Notebook: mutations in a helical minibinder for a Corynebacterium carrier protein

S60 was the most distinctive residue of this site. In carrier proteins, the serine of this motif typically holds the phosphopantetheine arm that carries the cargo. The target was a carrier domain-containing protein from Corynebacterium. Around S60 lay a helical surface of nonpolar residues (L61, I64, V68, V83, L84) mixed with charged ones (E65, K69, E71, E72, R77, D79, E80).

Target: MANDLTAQLQAHFSSGPAEESTSSAGDTYGELCQLIESVTGVNADDIERDKALADVDLRSLTMIELTVKAEEKFKVRLDEETVLGFSTVGDFVQYVEDHQ

The binder was a 64-residue minibinder that met this surface with two helices.

Starting binder: PMSHLSKKEKIELAIKLIPEIINQAMRIIKEAMKIGGERGRRLIKWIISETIRLISMIISAVNN

The two are predicted to dock like this:
């Protein structure tokens, strides 16, 4: 049992930043990672900006599902040609941020 | 990726995968229908095209 004050303080700073950083869902990247998890089942913690979209998408239908949800959530236009041009999660995030 | 599977095993895998693909497509089509209009129609066309492509890929993999 960890009664250690040092562990509690470290957990406090870490859980605050870790949970708050993970739950930075008010920011486009965090929100997109949550959407990706909802359509793929891939843990949002396993998603990084430089991760290829193909690596988080088992089938191209999942990309379409993500696109539909992202258009509704972020209020941006995501045409098929635009989405097919994205290579990484970061590309998707950048586009959304640029067109909100 | 299925080179070690018999043709019967490939067919059994396809029988499991195709319903999953169809269920996902139907789910997304329902969302696109809520959007409606020209955008909803374009989304549905995209979904159907990709569904056909995926099923065709699975059939091709079974036959190889």
């Amino acid at each position: 049992m960890a009664n250690d004050l040092t562990a509690q303080l470290q957990a406090h700073f870490s859980s605050g930043p870790a949970e708050e950083s993970t739950s930075s869902a008010g920011d486009t990247y965090g929100e997109l990672c949550q959407l990706i998890e909802s359509v793929t089942g891939v843990n949002a913690d396993d998603i990084e900006r430089d991760k290829a979209l193909a690596d988080v998408d088992l089938r191209s239908l999942t990309m379409i599902e993500l696109t539909v949800k992202a258009e509704e959530k972020f209020k941006v236009r995501l045409d098929e040609e635009t989405v097919l041009g994205f290579s990484t999660v970061g590309d998707f995030v950048q586009y959304v941020e640029d067109h909100q | 990726p299925m080179s070690h599977l018999s043709k019967k095993e490939k067919i059994e895998l396809a029988i499991k995968l195709i319903p999953e693909i169809i269920n996902q497509a139907m789910r997304i089509i329902k969302e696109a229908m809520k959007i409606g209009g020209e955008r909803g129609r374009r989304l549905i066309k995209w979904i159907i095209s990709e569904t056909i492509r995926l099923i065709s890929m699975i059939i091709s993999a079974v036959n190889n």

At the start, binder E50 hydrogen-bonded to S60, L54 packed on L61, L43 on V68, and W46 on I64, T67, E80 and V83. Every structure and every binding outcome below was computed with a structure prediction model; nothing was measured. Each variant was compared with the parent, the best design so far.

1. The first variant carried I35L and I47L. I35, on helix 1, came only marginally near V68; I47, on helix 2, packed on I64. If the binder was edited this way, it was predicted to bind the target more strongly, and the variant became the parent. L35 now packed on E71 and E72, while L47 stayed on I64. Nearby, A32 gained V68, W46 gained L84 and E50 gained L61, though Q24 lost its hydrogen bond to T62 and R27 its salt bridge with E65. The added nonpolar contact probably outweighed those losses, but the two mutations were not separated.

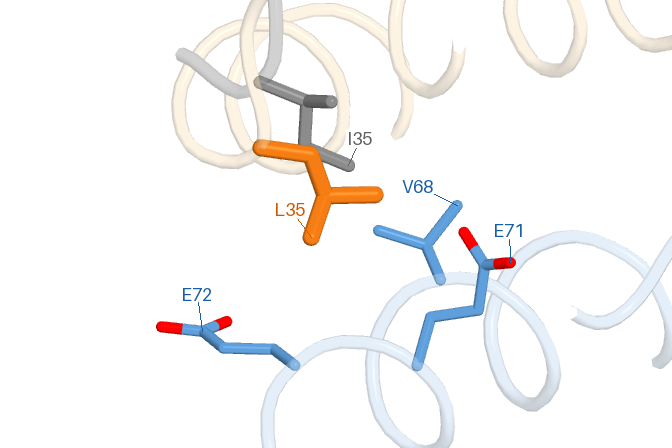
Close-up of I35L with target residues V68, E71 and E72; the old side chain is gray, the new one orange and the target's residues blue. Dashes in these pictures mark polar contacts in a single prediction; the text goes by what most predictions agree on, which may be fewer bonds.

2. The next variant combined E31R and W46I. E31 made a salt bridge with K69 but sat close to E65, a like charge. W46 packed on I64, T67, E80, V83 and L84 and hydrogen-bonded to E80. In the model, the pair rendered the binder far less sticky toward the target, and the parent stayed. R31 paired with E72 but crowded K69, and I46 kept only faint contact with I64 and E80. Isoleucine is smaller than tryptophan and cannot hydrogen-bond through its side chain, a likely part of the loss.

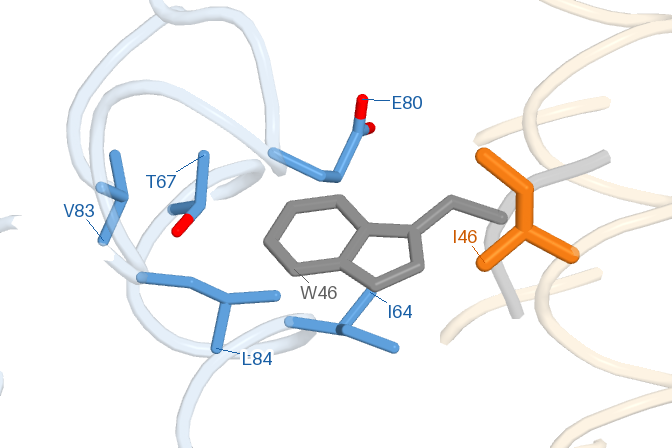
Close-up of W46I with target residues I64, T67, E80, V83 and L84.

3. P1S was paired with L35I. P1 had no steady target contact; L35 packed on E71 and E72. When this variant was modeled, the complex with the target was predicted to be strongly destabilized, so the parent was retained. S1 still touched nothing. I35 packed on V68 instead of the two glutamates, and A32 lost V68. Leucine and isoleucine are equally nonpolar, so side-chain shape was the likelier issue at position 35.

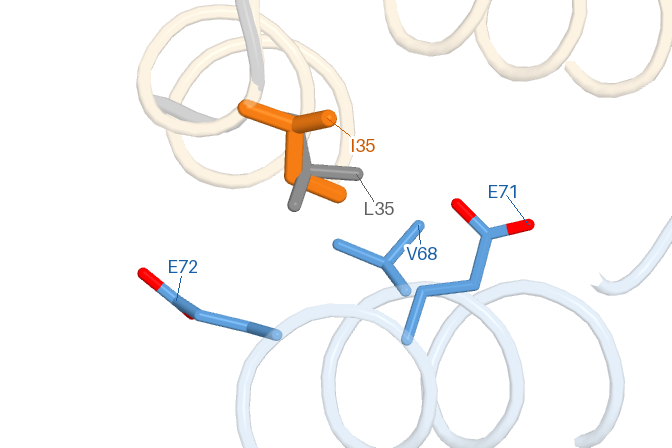
Close-up of L35I with target residues V68, E71 and E72.

4. I15E and E31L came together. I15 had no steady target contact, while E31 still paired with K69 and sat near E65. Here is what the two mutations did to this binder: they raised its predicted affinity, and the variant became the parent. E15 also touched nothing, but L31 packed on both E65 and K69. Removing a negative charge from beside E65 may have more than repaid the lost salt bridge, although I15E could have contributed too.

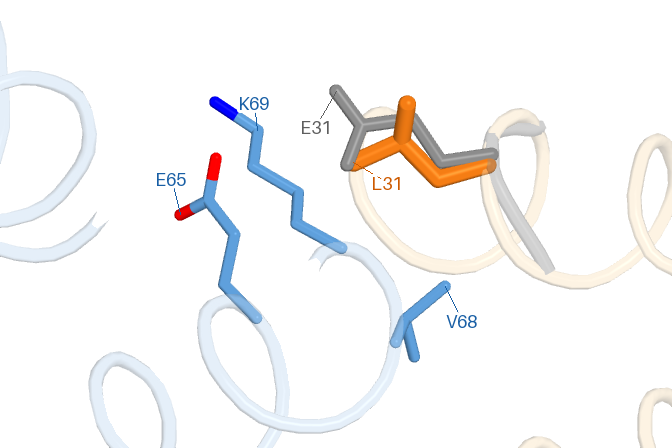
Close-up of E31L with target residues E65, V68 and K69, the old binder laid onto the new pose.

5. This variant had I21T and L47I. I21 only grazed L61; L47 packed on I64. If the binder was edited this way, it was predicted to bind about as strongly as before, and the parent was kept. T21 still grazed L61, I47 still packed on I64, and I28 gained I64. Nearly unchanged contacts fit the nearly unchanged prediction.

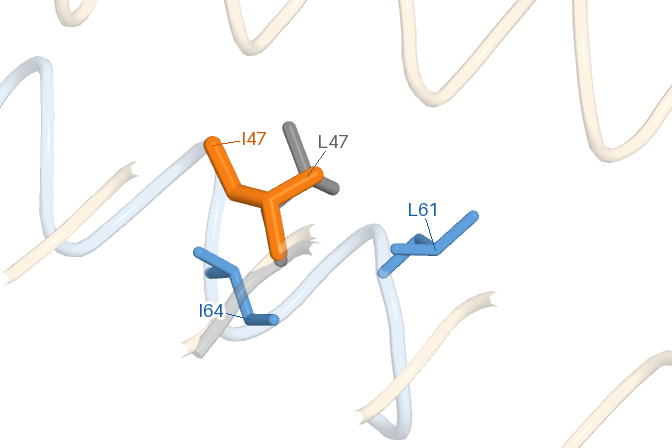
Close-up of L47I with target residues L61 and I64.

6. L43V was tried with A61M. L43 packed on V68, and A61 had no steady target contact. In the model, the two mutations made the binder less sticky toward the target; the parent stood. V43 still packed on V68 and M61 touched nothing, but the pose shifted. I28 gained I64 and L47 gained L61, while A32 lost V68 and L35 lost both E71 and E72. Valine is smaller than leucine and may have filled the space by V68 less well.

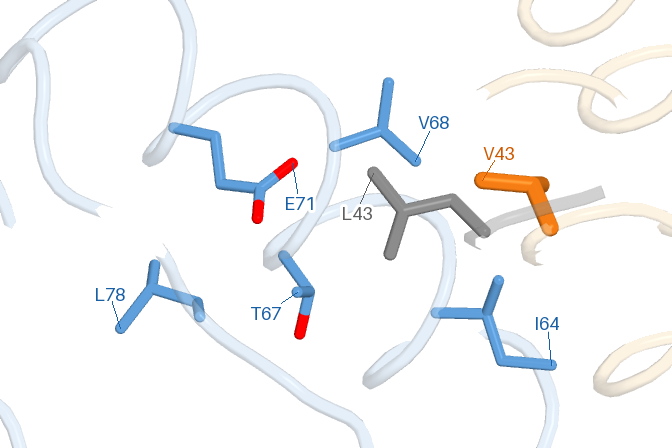
Close-up of L43V with target residues I64, T67, V68, E71 and L78.

7. L47I returned, this time with M2L. M2 had no steady target contact, and L47 packed on I64. When this variant was modeled, the complex was predicted to be destabilized, and the parent was unchanged. L2 touched nothing and I47 kept I64, but L31 lost K69 and L35 lost E71. Those losses may account for the drop; why they arose is not clear from the contacts.

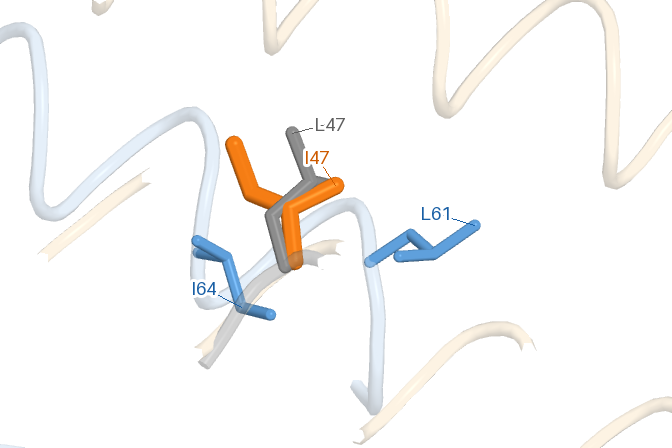
Close-up of L47I with target residues L61 and I64.

8. L13Y was combined with R42H. L13 had no steady target contact. R42 made a salt bridge with D79 despite having R77, a like charge, close by. Here is what the pair did to this binder: it lowered the predicted affinity, and the parent was kept. Y13 touched nothing, and H42 only brushed E80. Histidine is shorter than arginine and mostly uncharged at neutral pH, which probably cost the pairing with D79.

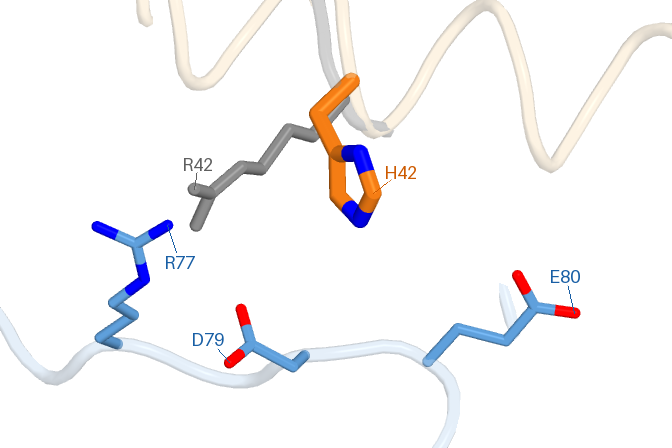
Close-up of R42H with target residues R77, D79 and E80.

9. M2N and E20V were both placed where the parent had no steady target contact. If the binder was edited this way, it was predicted to bind less strongly, and the parent remained. Neither N2 nor V20 gained a steady contact, so the interface offered no explanation for the result.

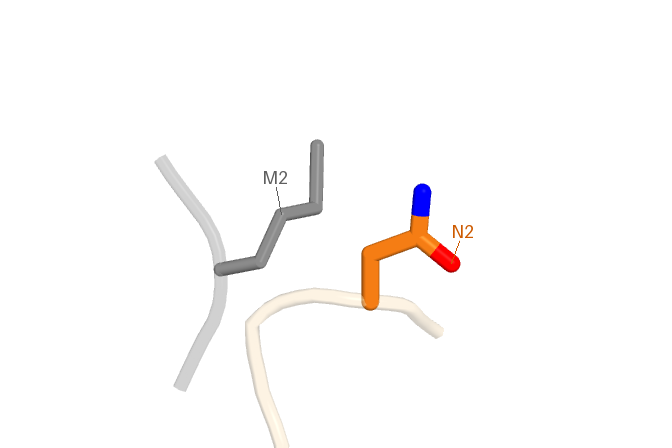
Close-up of M2N, the old binder laid onto the new pose, with no target residue close enough to be drawn.

10. R27K was paired with R42D. R27 had no steady target contact; R42 held its salt bridge with D79 near R77. In the model, the variant was much less sticky toward the target, and the parent stayed. K27 paired with E65, though close to K69, and R53 gained a hydrogen bond to S60. R39 hydrogen-bonded to the backbone of L78 but approached R77, and A32 lost V68. D42 scarcely reached R77. Reversing the charge at position 42 removed any chance of pairing with D79, a plausible source of the loss.

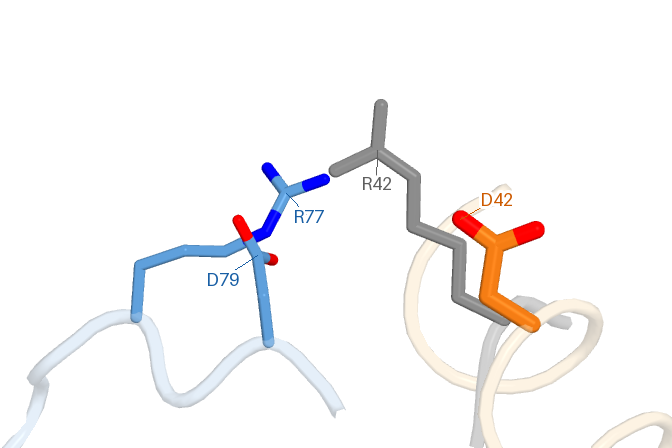
Close-up of R42D with target residues R77 and D79.

11. L13V came with R39P. L13 had no steady target contact, and R39 touched E71, V76 and R77 only lightly. When this variant was modeled, the complex with the target was predicted to be stabilized, and it became the parent. V13 touched nothing and P39 only grazed E71. E38 gained a salt bridge with R77, and R42 traded its salt bridge with D79 for a hydrogen bond to the backbone of L78. Taking a positive charge away from R77 may have helped, though L13V was not tested apart.

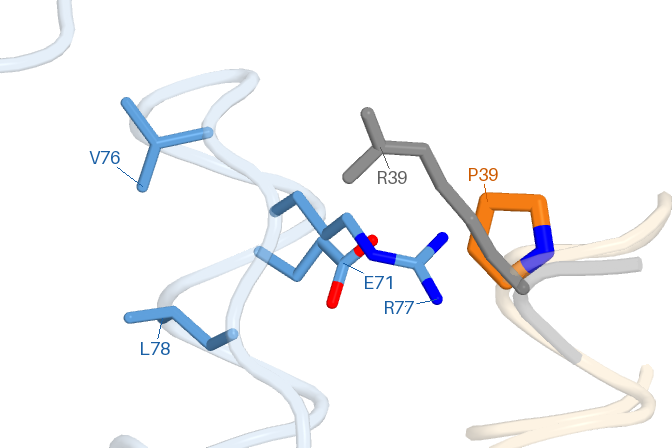
Close-up of R39P with target residues E71, V76, R77 and L78.

12. A32I was tried with E38Y. A32 packed on V68, and E38 made the salt bridge with R77. Here is what the two did to this binder: they lowered its predicted affinity sharply, and the parent was kept. I32 still packed on V68, but Y38 hardly met R77. L31 exchanged E65 for V68, L35 lost E71, and R42 regained D79. Uncharged tyrosine could not replace the salt bridge, a likely contributor.

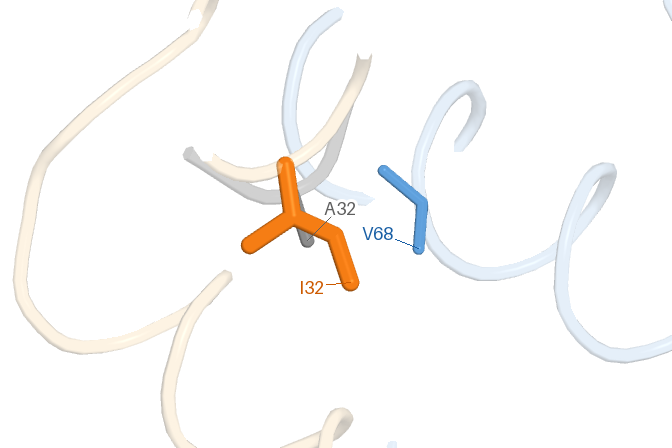
Close-up of A32I with target residue V68.

13. R42K and L43E changed neighbors. R42 made a salt bridge with E71, packed on R77 and D79, and hydrogen-bonded to the backbone of L78; L43 packed on V68. If the binder was edited this way, it was predicted to bind far less strongly, so the parent stayed. The model settled on no reliable pose, leaving no new contacts to read. A charged glutamate facing nonpolar V68 was a probable problem.

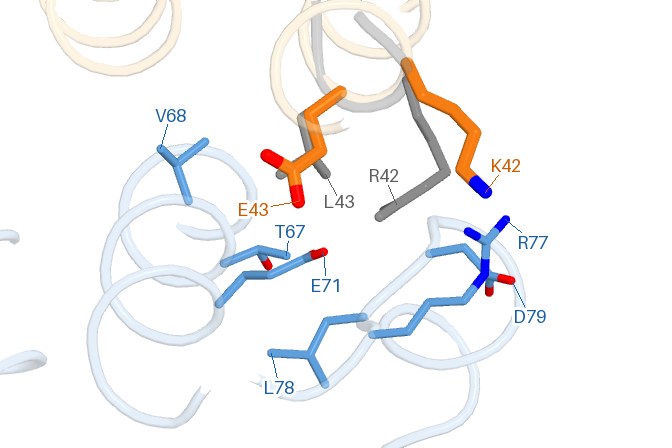
Close-up of R42K and L43E with target residues T67, V68, E71, R77, L78 and D79, the variant laid onto the parent's pose.

14. I28R was combined with L43F. I28 packed on L61 and E65, and L43 on V68. In the model, the binder became far less sticky toward the target, and the parent was retained. Again the placement was too uncertain to give contacts. Arginine's charge beside L61 and phenylalanine's bulk beside V68 were both possible causes.

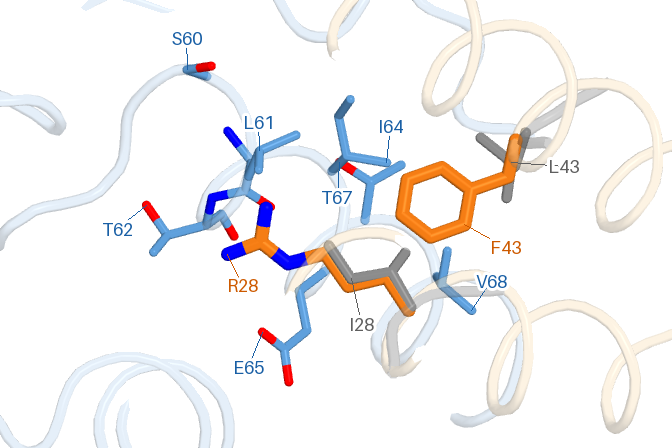
Close-up of I28R and L43F with target residues S60, L61, T62, I64, E65, T67 and V68, the variant laid onto the parent's pose.

15. Q24L was paired with L54E. Q24 packed on L61, and L54 on S60 and L61. When this variant was modeled, the complex was predicted to be strongly destabilized; the parent stood. No trustworthy pose emerged. Glutamate in place of leucine put a charge against L61, which may have mattered more than the nonpolar change at position 24.

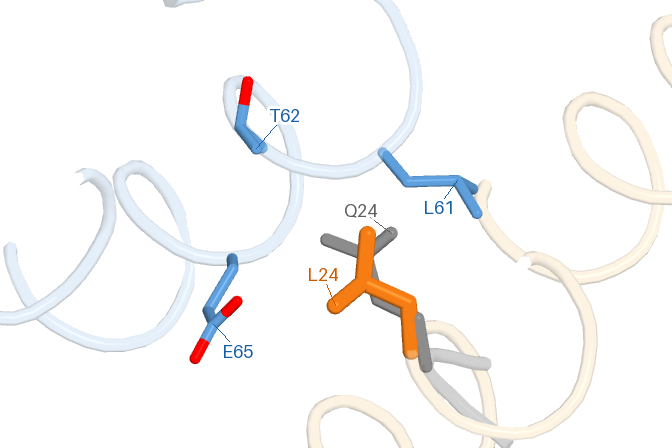
Close-up of Q24L with target residues L61, T62 and E65, the variant laid onto the parent's pose.

16. L35R came with L43N. L35 packed on E71 and E72, and L43 on V68. Here is what the pair did to this binder: it lowered the predicted affinity, and the parent was kept. R35 made a salt bridge with E72, and N43 hydrogen-bonded to E71 while still packing on V68, but A32 lost V68. The new polar contacts probably did not repay the lost nonpolar ones.

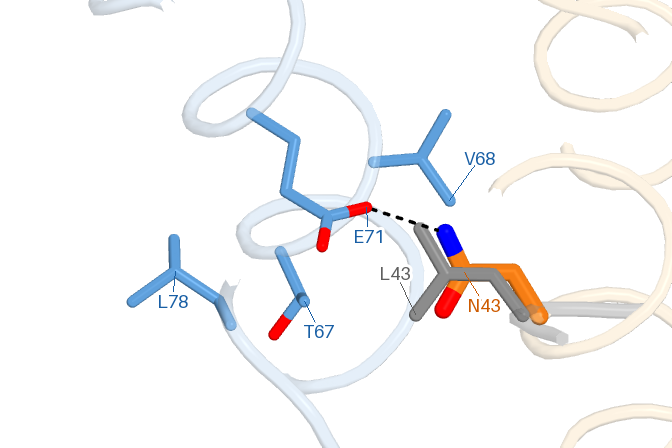
Close-up of L43N with target residues T67, V68, E71 and L78.

The best design overall was the variant from paragraph 11, predicted to bind far more strongly than the starting binder. It carried L13V, I15E, E31L, I35L, R39P and I47L.

Final binder: PMSHLSKKEKIEVAEKLIPEIINQAMRIIKLAMKLGGEPGRRLIKWLISETIRLISMIISAVNN

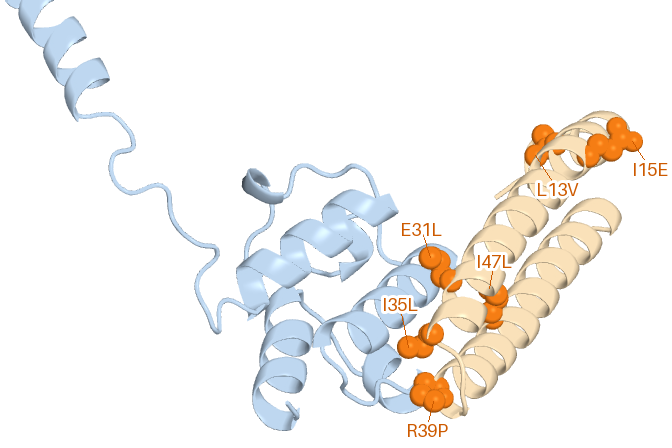
The whole final complex, target pale blue and binder pale orange, with the side chains that differ from the start as orange spheres.

What this target wants, as far as the predictions go, is a nonpolar core with charges at its edge. Position 43, against V68, favors leucine: valine, asparagine, glutamate and phenylalanine all came in variants that fared worse. Position 35, beside E71 and E72, also favors leucine over isoleucine or arginine. Position 46 favors tryptophan, which covers I64, V83 and L84 and hydrogen-bonds to E80. Leucine at 31 looks better than a charged residue between E65 and K69. Position 47 needs a nonpolar side chain on I64, with leucine only doubtfully ahead of isoleucine. Near S60 and L61, the predictions favor keeping I28 and L54 nonpolar, with E50 hydrogen-bonding to S60.

At the edge, arginine at 42 suits E71, D79 and the backbone of L78; histidine, aspartate and lysine all appeared in weaker variants. Glutamate at 38 suits R77, and the predictions favor keeping extra positive charge at 39 away from it. The things to avoid are charges against V68 or L61 and a smaller side chain in place of W46. Most mutations were tested in pairs, so these preferences remain provisional, and positions without target contact, such as 2 and 20, cannot be assumed neutral.